A glutamate on an exposed helix sits amid the site considered here, with nonpolar side chains and two arginines nearby. It belongs to the target, an HTH cro/C1-type domain-containing protein from Halodesulfovibrio, possibly represented by just one domain. The binder is an antibody Fv. All structures are computed, and every effect comes from comparing predicted interfaces, not from measurement.

Target sequence: MATIAGRNRKPWAIREYLHGQGHTMASVAKEIGVSAVQVRKTIVGDDDSQRVLAALIELGCPRKVLSLPDSMKMKQAV

Starting antibody: VH: QVQLKESGPGLVAPSQSLSITCTVSGLSLSTNSSNWVRQPPGKGLEWLGMIGVDGETSYNSTLKSRLSISKDNSKSQIFLKMNSLQTIDDARYYCVRAGKRGGRFAYWGQGTLVTVSA VL: QAVVTQESALTTSPGETVTLTCRSSTGAITFLTSANWVQEKPDHLFTGLIGAFGKRVPGVPARFSGSLIGDKAALTITGAQTEDEAIYFCALTRNNIAVFGGGTKLTVL

Co-folded model of the target and the binder:
Amino acid sequence: MATIAGRNRKPWAIREYLHGQGHTMASVAKEIGVSAVQVRKTIVGDDDSQRVLAALIELGCPRKVLSLPDSMKMKQAV
Amino acid sequence: QVQLKESGPGLVAPSQSLSITCTVSGLSLSTNSSNWVRQPPGKGLEWLGMIGVDGETSYNSTLKSRLSISKDNSKSQIFLKMNSLQTIDDARYYCVRAGKRGGRFAYWGQGTLVTVSA
Amino acid sequence: QAVVTQESALTTSPGETVTLTCRSSTGAITFLTSANWVQEKPDHLFTGLIGAFGKRVPGVPARFSGSLIGDKAALTITGAQTEDEAIYFCALTRNNIAVFGGGTKLTVL
């Protein structure tokens, strides 16, 4: 079941971007210490894992395909 | 292998606009983001902004009203425009290319010196 | 506006382990924050060292490692070399926005 933010996420665009960076869902999961299932659920829009979405942002994934939840839209500069 | 070269005016009169072109070789602009960073004489680094793979821009909030970043993927060029320059804008301006896997500030150009003077 | 603070200067010796730190005036470095590390050598020679997830840029010596610990980002040089004498900048990034620290001058005697 898609979350509110997740229903507007673009899974194919996210996966294509990761492939171009030399990543898979499994390799992202390893780097940030979460399960590959959690990465997949977030990418397809069934979950809004902030750890996964932040990782995708830092890998350079375009924000327009991520559809961030409101909790992540606060523009707190580091 | 990856080379970035900034080309700018050197001297700019007060209140005029700055345009700098970064020419990139060895990497496509369509695969990773690009940043502009400056270093005033004797001071640290200041991030100006970035342009993402799909052309999305993000800017330093204190400078946003004066900045415009664009690119031309076919020419492998990234552009910085900055309006209303004053002497406080004296700096060496760098284009900085992200590498794969999140290396946002991986590859740096040599920088181009910009001096604002009458 | 966030201010990112680094030590202004540190001194170490060849073979020693040294850690440079970086923190934000807004306090919280969380899993939503990434740290990038950049080295400046004379004359205006900048090279990226560490990117997201503490990953070294290709070609960077293995003695450089990055981490996030509590409210700080850290760059550790394990077994410092004389050529590591340089200025080190951190950049804290979140949500595509980046802020550089003031830089740490590392002296290797």
């Amino acid at each position: 079941m898609a979350t509110i933010a997740g229903r507007n996420r673009k899974p194919w665009a996210i996966r294509e971007y990761l492939h171009g960076q030399g990543h898979t869902m499994a390799s992202v999961a390893k780097e940030i210490g979460v399960s590959a299932v959690q990465v997949r659920k977030t990418i397809v829009g069934d979950d809004d894992s902030q750890r996964v979405l932040a990782a995708l942002i830092e890998l350079g994934c375009p924000r327009k395909v991520l559809s961030l939840p409101d909790s992540m839209k606060m523009k707190q500069a580091v | 292998q990856v080379q970035l070269k900034e080309s700018g005016p050197g001297l700019v009169a007060p209140s005029q606009s700055l345009s700098i072109t970064c020419t990139v070789s060895g990497l496509s602009l369509s695969t990773n983001s690009s940043n502009w960073v400056r270093q005033p004489p004797g001071k640290g680094l200041e991030w100006l902004g970035m342009i993402g793979v799909d052309g999305e821009t993000s800017y330093n909030s204190t400078l946003k009203s004066r900045l415009s970043i664009s690119k031309d993927n076919s020419k492998s060029q990234i552009f910085l425009k900055m309006n209303s320059l004053q002497t406080i804008d004296d700096a060496r301006y760098y284009c900085v290319r992200a590498g794969k896997r999140g290396g946002r500030f991986a590859y740096w150009g040599q920088g181009t010196l910009v001096t604002v003077s009458a | 506006q966030a201010v990112v603070t680094q030590e202004s200067a540190l001194t170490t010796s060849p073979g020693e382990t040294v850690t440079l730190t970086c923190r934000s005036s807004t306090g919280a470095i969380t899993f939503l924050t990434s740290a990038n590390w950049v080295q400046e050598k004379p004359d205006h020679l900048f090279t990226g060292l560490i990117g997201a997830f503490g990953k070294r840029v290709p070609g960077v010596p293995a003695r450089f490692s990055g981490s996030l610990i509590g409210d700080k980002a850290a760059l550790t040089i394990t077994g410092a070399q004389t050529e590591d004498e340089a200025i080190y900048f951190c950049a804290l990034t979140r949500n595509n926005i980046a802020v550089f620290g003031g830089g740490t001058k590392l002296t290797v005697l």

Antibody residues carry H: or L: for the heavy or light chain and are numbered sequentially along each; unprefixed residues are the target's. Each mutant is built on and compared with the reference, the best design so far.

The first mutation is L:F53H, in CDR-L2, and its predicted effect is strongly negative. L:Phe53 rests against Glu31, Ile32, Ala55 and Leu59, whereas the mutant cannot be placed with confidence. The smaller, polar imidazole probably suits this largely nonpolar patch poorly.

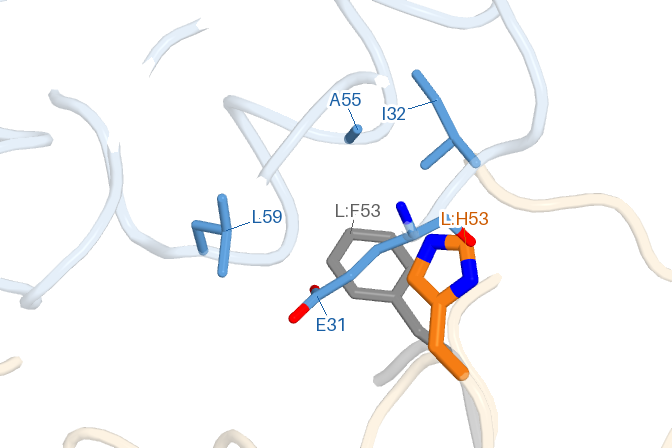
L:F53H overlaid on the reference pose near Glu31, Ile32, Ala55 and Leu59, with the old side chain gray, the new one orange and target residues blue. Each close-up shows one of several predicted models, with close polar atoms joined by dashes; the description keeps to bonds found in a majority of the models.

With L:L32Y, in CDR-L1, the modelled interface improves. Leucine only packs against Gln50; tyrosine also hydrogen-bonds to it and reaches Ala54, plausibly because it combines a broad ring with a hydroxyl. Elsewhere, H:Glu56 gains a salt bridge to Arg63 and L:Ser34 a hydrogen bond to Glu58. This mutant becomes the reference.

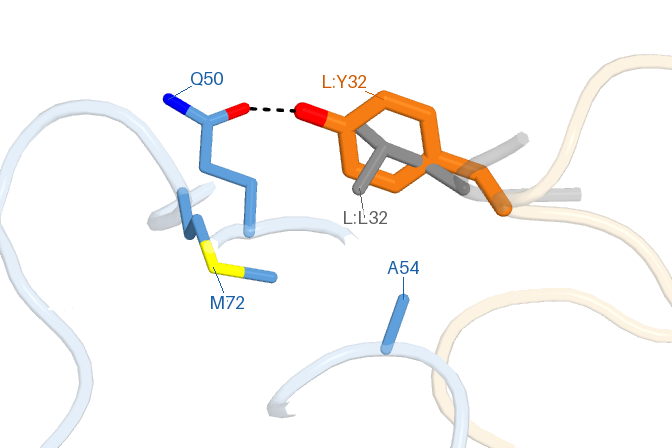
L:L32Y with Gln50, Ala54 and Met72.

L:Y32K, at the same position, is inferior by the score. Lysine merely grazes Gln50, giving up the hydrogen bond and the Ala54 contact, and the H:Glu56 salt bridge disappears. A flexible, charged chain seems a poor substitute for the ring.

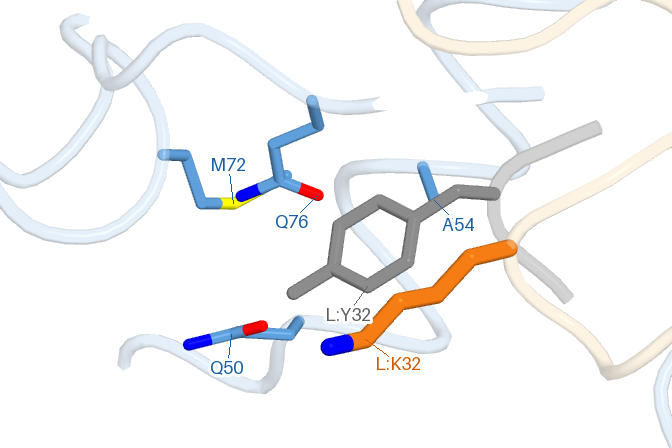
L:Y32K with Gln50, Ala54, Met72 and Gln76.

When H:E56R is made in CDR-H2, the modelled interaction gets much weaker. The glutamate pairs with Arg63, and the mutant has no reliable pose. Repulsion is a likely cause, since the new positive charge would face Arg63 and Lys64.

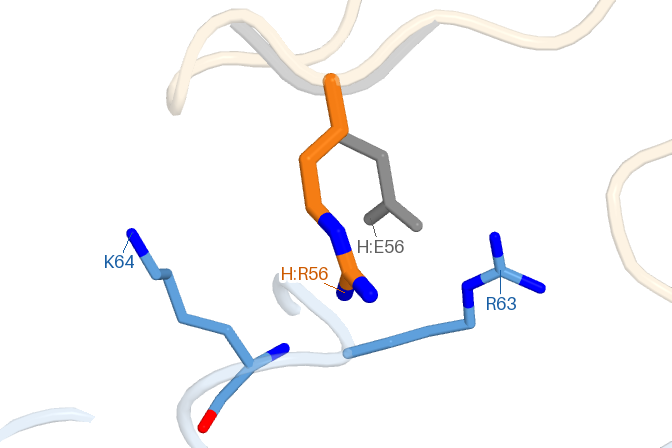
H:E56R overlaid on the reference pose near Arg63 and Lys64.

Combining H:N32D in CDR-H1 with H:R101P in CDR-H3 has a strongly negative predicted effect. H:Asn32 hydrogen-bonds to Gln21, and H:Arg101 to the Gly22 backbone; the mutant yields no dependable complex. Aspartate and proline both lack side-chain hydrogen-bond donors, and proline also restricts the loop, so either could be responsible.

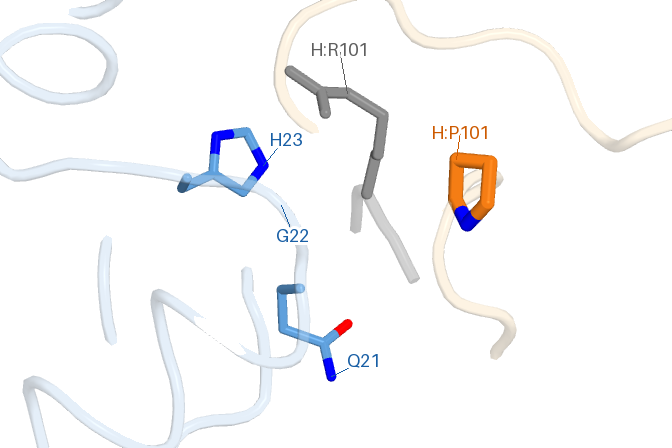
H:R101P with Gln21, Gly22 and His23.

The modelled interface deteriorates with L:F31V, in CDR-L1. Phenylalanine spans Gln50 and Arg51, but valine reaches only Arg51. Neighbouring L:Tyr32 picks up Arg51 while losing its hydrogen bond to Gln50, suggesting that the two rings work together.

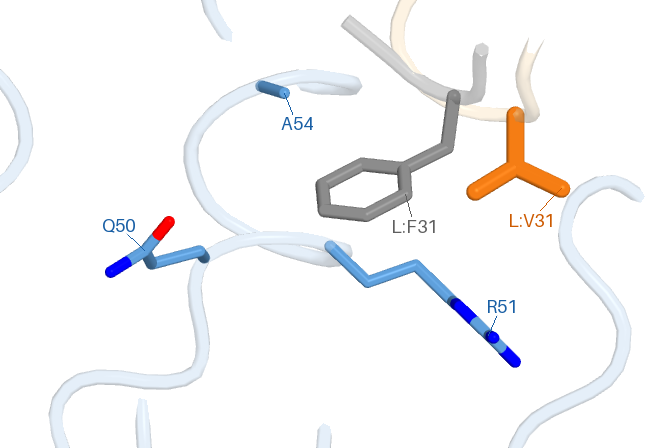
L:F31V with Gln50, Arg51 and Ala54.

H:D54G, in CDR-H2, is far inferior by the score. The aspartate lies against Pro62, close to Lys64, and with glycine the antibody's placement becomes uncertain. Lost packing, lost negative charge and a looser loop may all contribute.

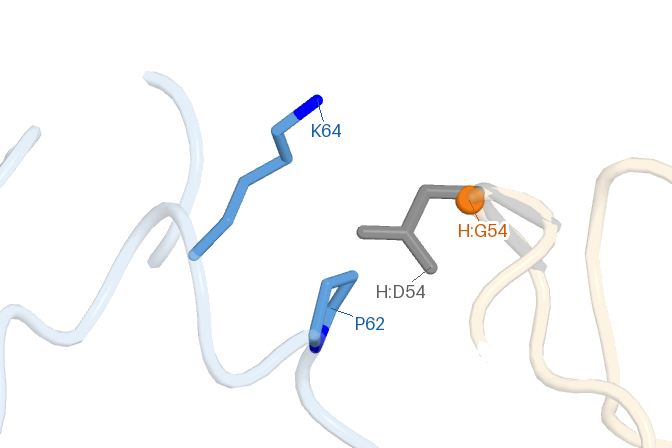
H:D54G overlaid on the reference pose near Pro62 and Lys64.

For L:T93Q, in CDR-L3, the modelled interaction gets much weaker. Threonine hydrogen-bonds to Glu58, whereas glutamine only brushes Glu58 and Val78. The bonds to Glu58 from L:Ser34 and the L:Asn95 backbone also vanish, as does the H:Glu56 salt bridge. A short hydroxyl side chain apparently fits this network better than an amide.

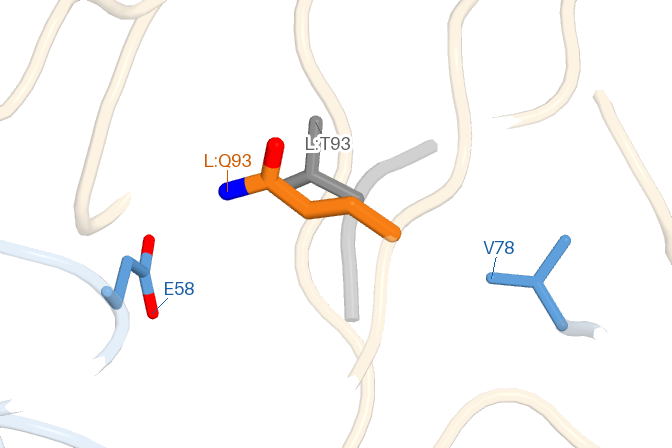
L:T93Q with Glu58 and Val78.

The predicted effect of H:S58D, in CDR-H2, is positive. Serine hardly reaches Arg63, but aspartate forms a salt bridge with it. Charge complementarity is the natural explanation, and the mutation joins L:L32Y in the reference.

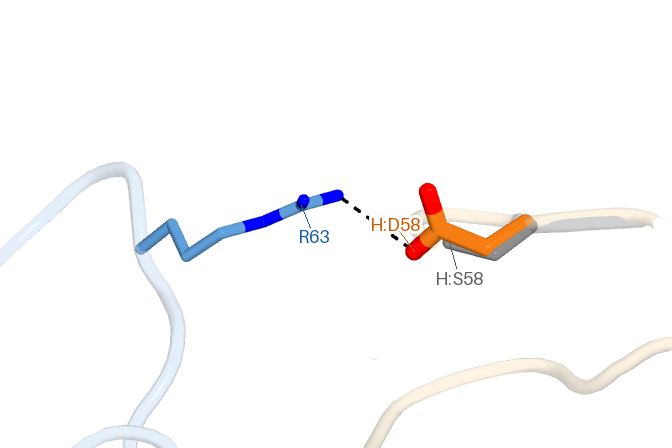
H:S58D with Arg63.

With L:F31W and L:T93N together, the modelled interface deteriorates. Tryptophan keeps the packing on Gln50 and Arg51, but asparagine loses threonine's bond to Glu58. L:Tyr32 leaves Gln50 and the L:Asn95 backbone releases Glu58, although L:Ala52 and L:Phe53 gain contacts with that glutamate. The broken network recalls L:T93Q, but the bulkier ring may share the blame.

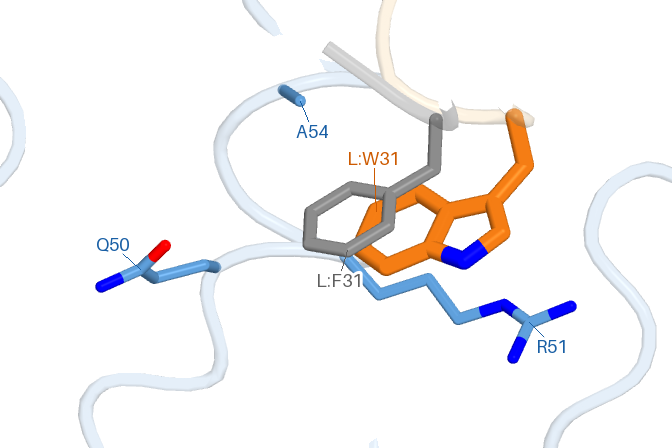
L:F31W with Gln50, Arg51 and Ala54.

Pairing H:R101K with L:K55R, in CDR-L2, leaves the modelled interaction essentially unchanged. H:Arg101 only skims the target in this reference, while lysine packs on Gly22 and His23 and bonds to Gln21 through its backbone. L:Arg55 retains the salt bridge to Glu31 but not lysine's packing. The swaps may be neutral or may cancel; neither is kept.

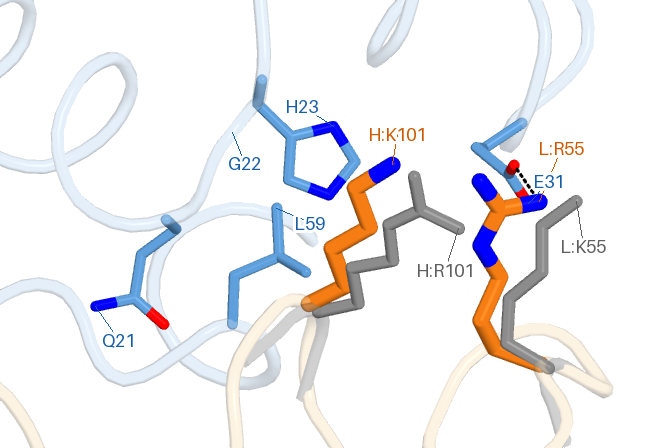
H:R101K and L:K55R with Gln21, Gly22, His23, Glu31 and Leu59.

The double mutant L:F31I with L:Y32G is inferior by the score. Isoleucine holds Gln50 but not Arg51. Glycine gives up tyrosine's hydrogen bond and its packing, here on Gln50 and Met72, leaving slight contact with Ala54. Removing both rings probably leaves this helix poorly covered, though their shares cannot be separated.

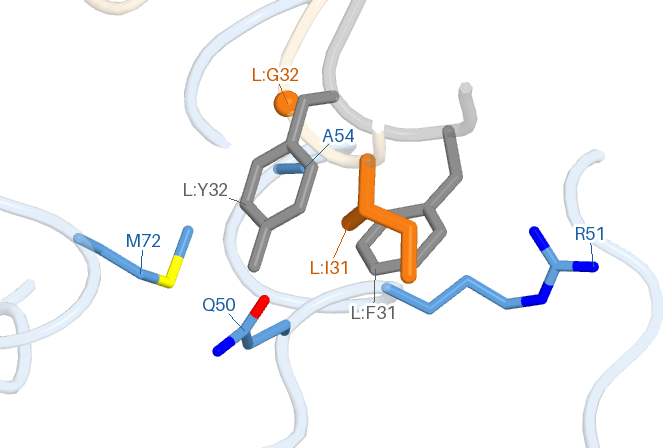
L:F31I and L:Y32G with Gln50, Arg51, Ala54 and Met72.

L:S34R, in CDR-L1, has a strongly negative predicted effect. Serine hydrogen-bonds to Glu58; arginine packs against it without forming a salt bridge, and L:Phe31 loses Gln50. Opposite charge is not enough, presumably because the long side chain cannot fit where a small hydroxyl does.

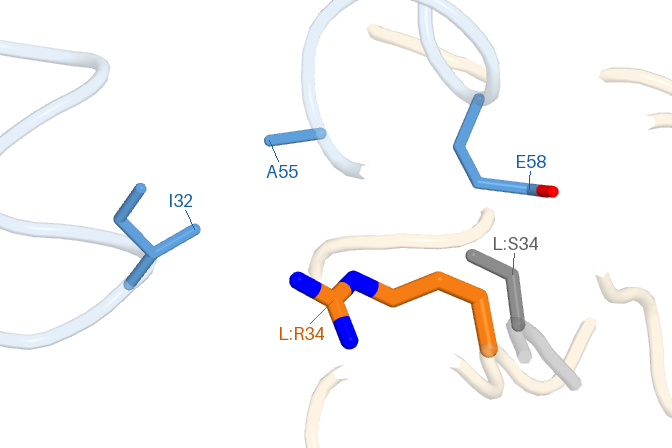
L:S34R with Ile32, Ala55 and Glu58.

The modelled interaction gets weaker with L:R94Y, in CDR-L3. Arginine lies along Gln76 and Val78 at the target's C-terminus and hydrogen-bonds to the Ala77 backbone. Tyrosine makes only glancing contacts, and bonds to Gln50 and Glu58 are lost elsewhere. A long, flexible donor may follow this tail better than a rigid ring.

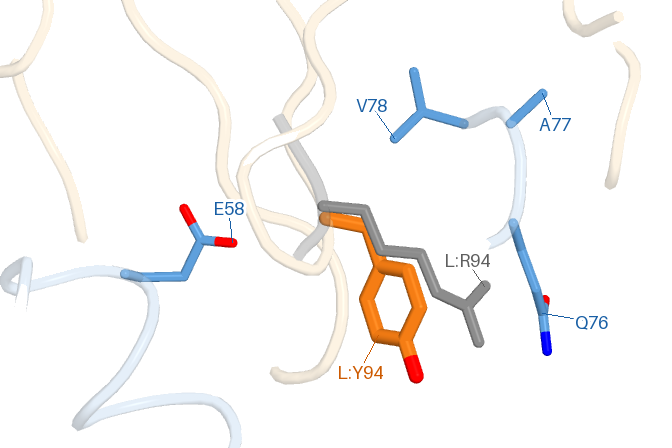
L:R94Y with Glu58, Gln76, Ala77 and Val78.

With L:L92M and L:N96A, both in CDR-L3, the modelled interface deteriorates sharply. Methionine packs on Val78 as leucine does, and position 96 has little target contact before or after, so the direct contacts explain little. However, L:Asn95 loses its bonds to Glu58 and Arg63, hinting at a changed loop shape.

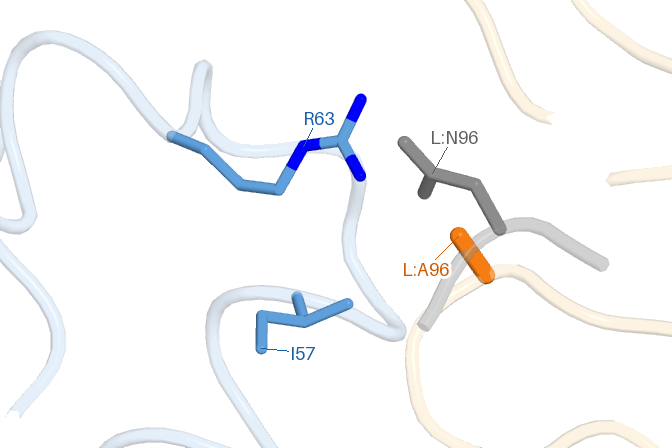
L:N96A with Ile57 and Arg63.

The predicted effect of H:N32H with L:G54H, in CDR-L2, is negative. H:His32 fails to reproduce asparagine's hydrogen bond to Gln21, and L:54 has no consistent target contact as either residue. Despite some new contacts elsewhere, L:Thr93 and L:Asn95 lose their bonds to Glu58. The missing Gln21 bond may matter, but so may replacing a loop glycine.

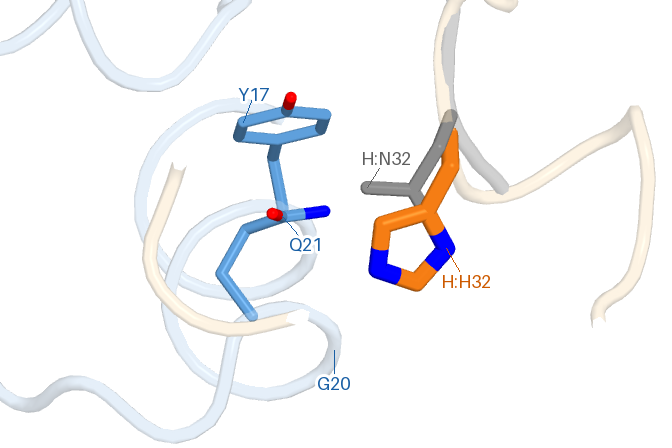
H:N32H with Tyr17, Gly20 and Gln21.

H:E56W combined with H:R101K is superior by the score and becomes the reference. Tryptophan trades the salt bridge for packing on Arg63, whose charge H:Asp58 can still balance. H:Lys101 again engages Gln21, Gly22 and His23, and H:Asp54 gains hydrogen bonds involving the backbone at Arg63 and Lys64. Since H:R101K brought no net gain alongside L:K55R, tryptophan may contribute more, but no mutant isolates it.

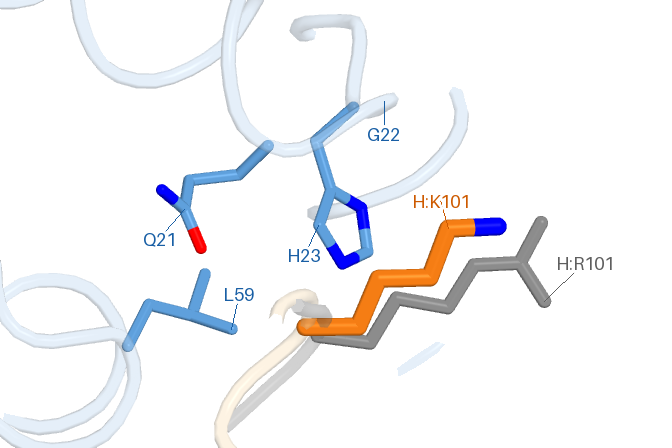
H:R101K with Gln21, Gly22, His23 and Leu59.

L:F53H is tried again on this reference, and the modelled interaction gets much weaker. The antibody adopts a different pose, with histidine hydrogen-bonding to His23 and the Gly22 backbone, away from the patch that phenylalanine covers. These polar contacts apparently cannot replace the nonpolar packing.

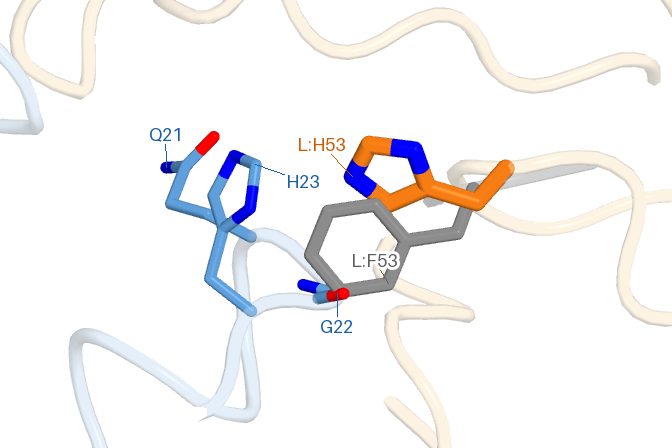
L:F53H with Gln21, Gly22 and His23, the previous binder overlaid on the new pose.

The best design overall carries L:L32Y, H:S58D, H:E56W and H:R101K. It is far superior to the start by the score, and its interface is predicted with confidence.

Final antibody: VH: QVQLKESGPGLVAPSQSLSITCTVSGLSLSTNSSNWVRQPPGKGLEWLGMIGVDGWTDYNSTLKSRLSISKDNSKSQIFLKMNSLQTIDDARYYCVRAGKKGGRFAYWGQGTLVTVSA VL: QAVVTQESALTTSPGETVTLTCRSSTGAITFYTSANWVQEKPDHLFTGLIGAFGKRVPGVPARFSGSLIGDKAALTITGAQTEDEAIYFCALTRNNIAVFGGGTKLTVL

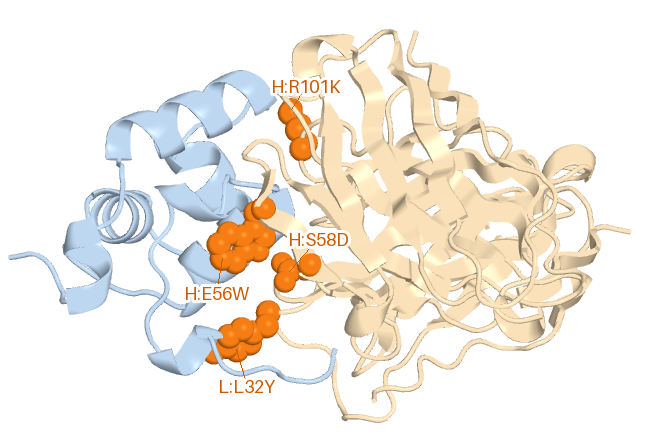
The final complex, with the target pale blue, the antibody pale orange and side chains that differ from the start as orange spheres.

Against this target, the predictions favor small hydroxyl side chains at L:34 and L:93 around Glu58, supported by the L:Asn95 backbone. They favor phenylalanine at L:53 on the Ile32, Ala55 and Leu59 patch, and the aromatic pair L:Phe31 and L:Tyr32 over Gln50 and Arg51. Near Pro62, Arg63 and Lys64, they favor aspartates at H:54 and H:58. Tryptophan at H:56 and lysine at H:101 are supported as a pair. The preferred design also keeps H:Asn32 bonded to Gln21, a positive charge at L:55 facing Glu31, and L:Arg94 along the tail.

The predictions argue against positive charge at H:56, bulkier side chains at L:34 or L:93, histidine at L:53, and removing the CDR-L1 rings or the H:Asp54 side chain. Even lightly contacting loop positions deserve caution, since changes there can accompany the loss of hydrogen bonds to Glu58.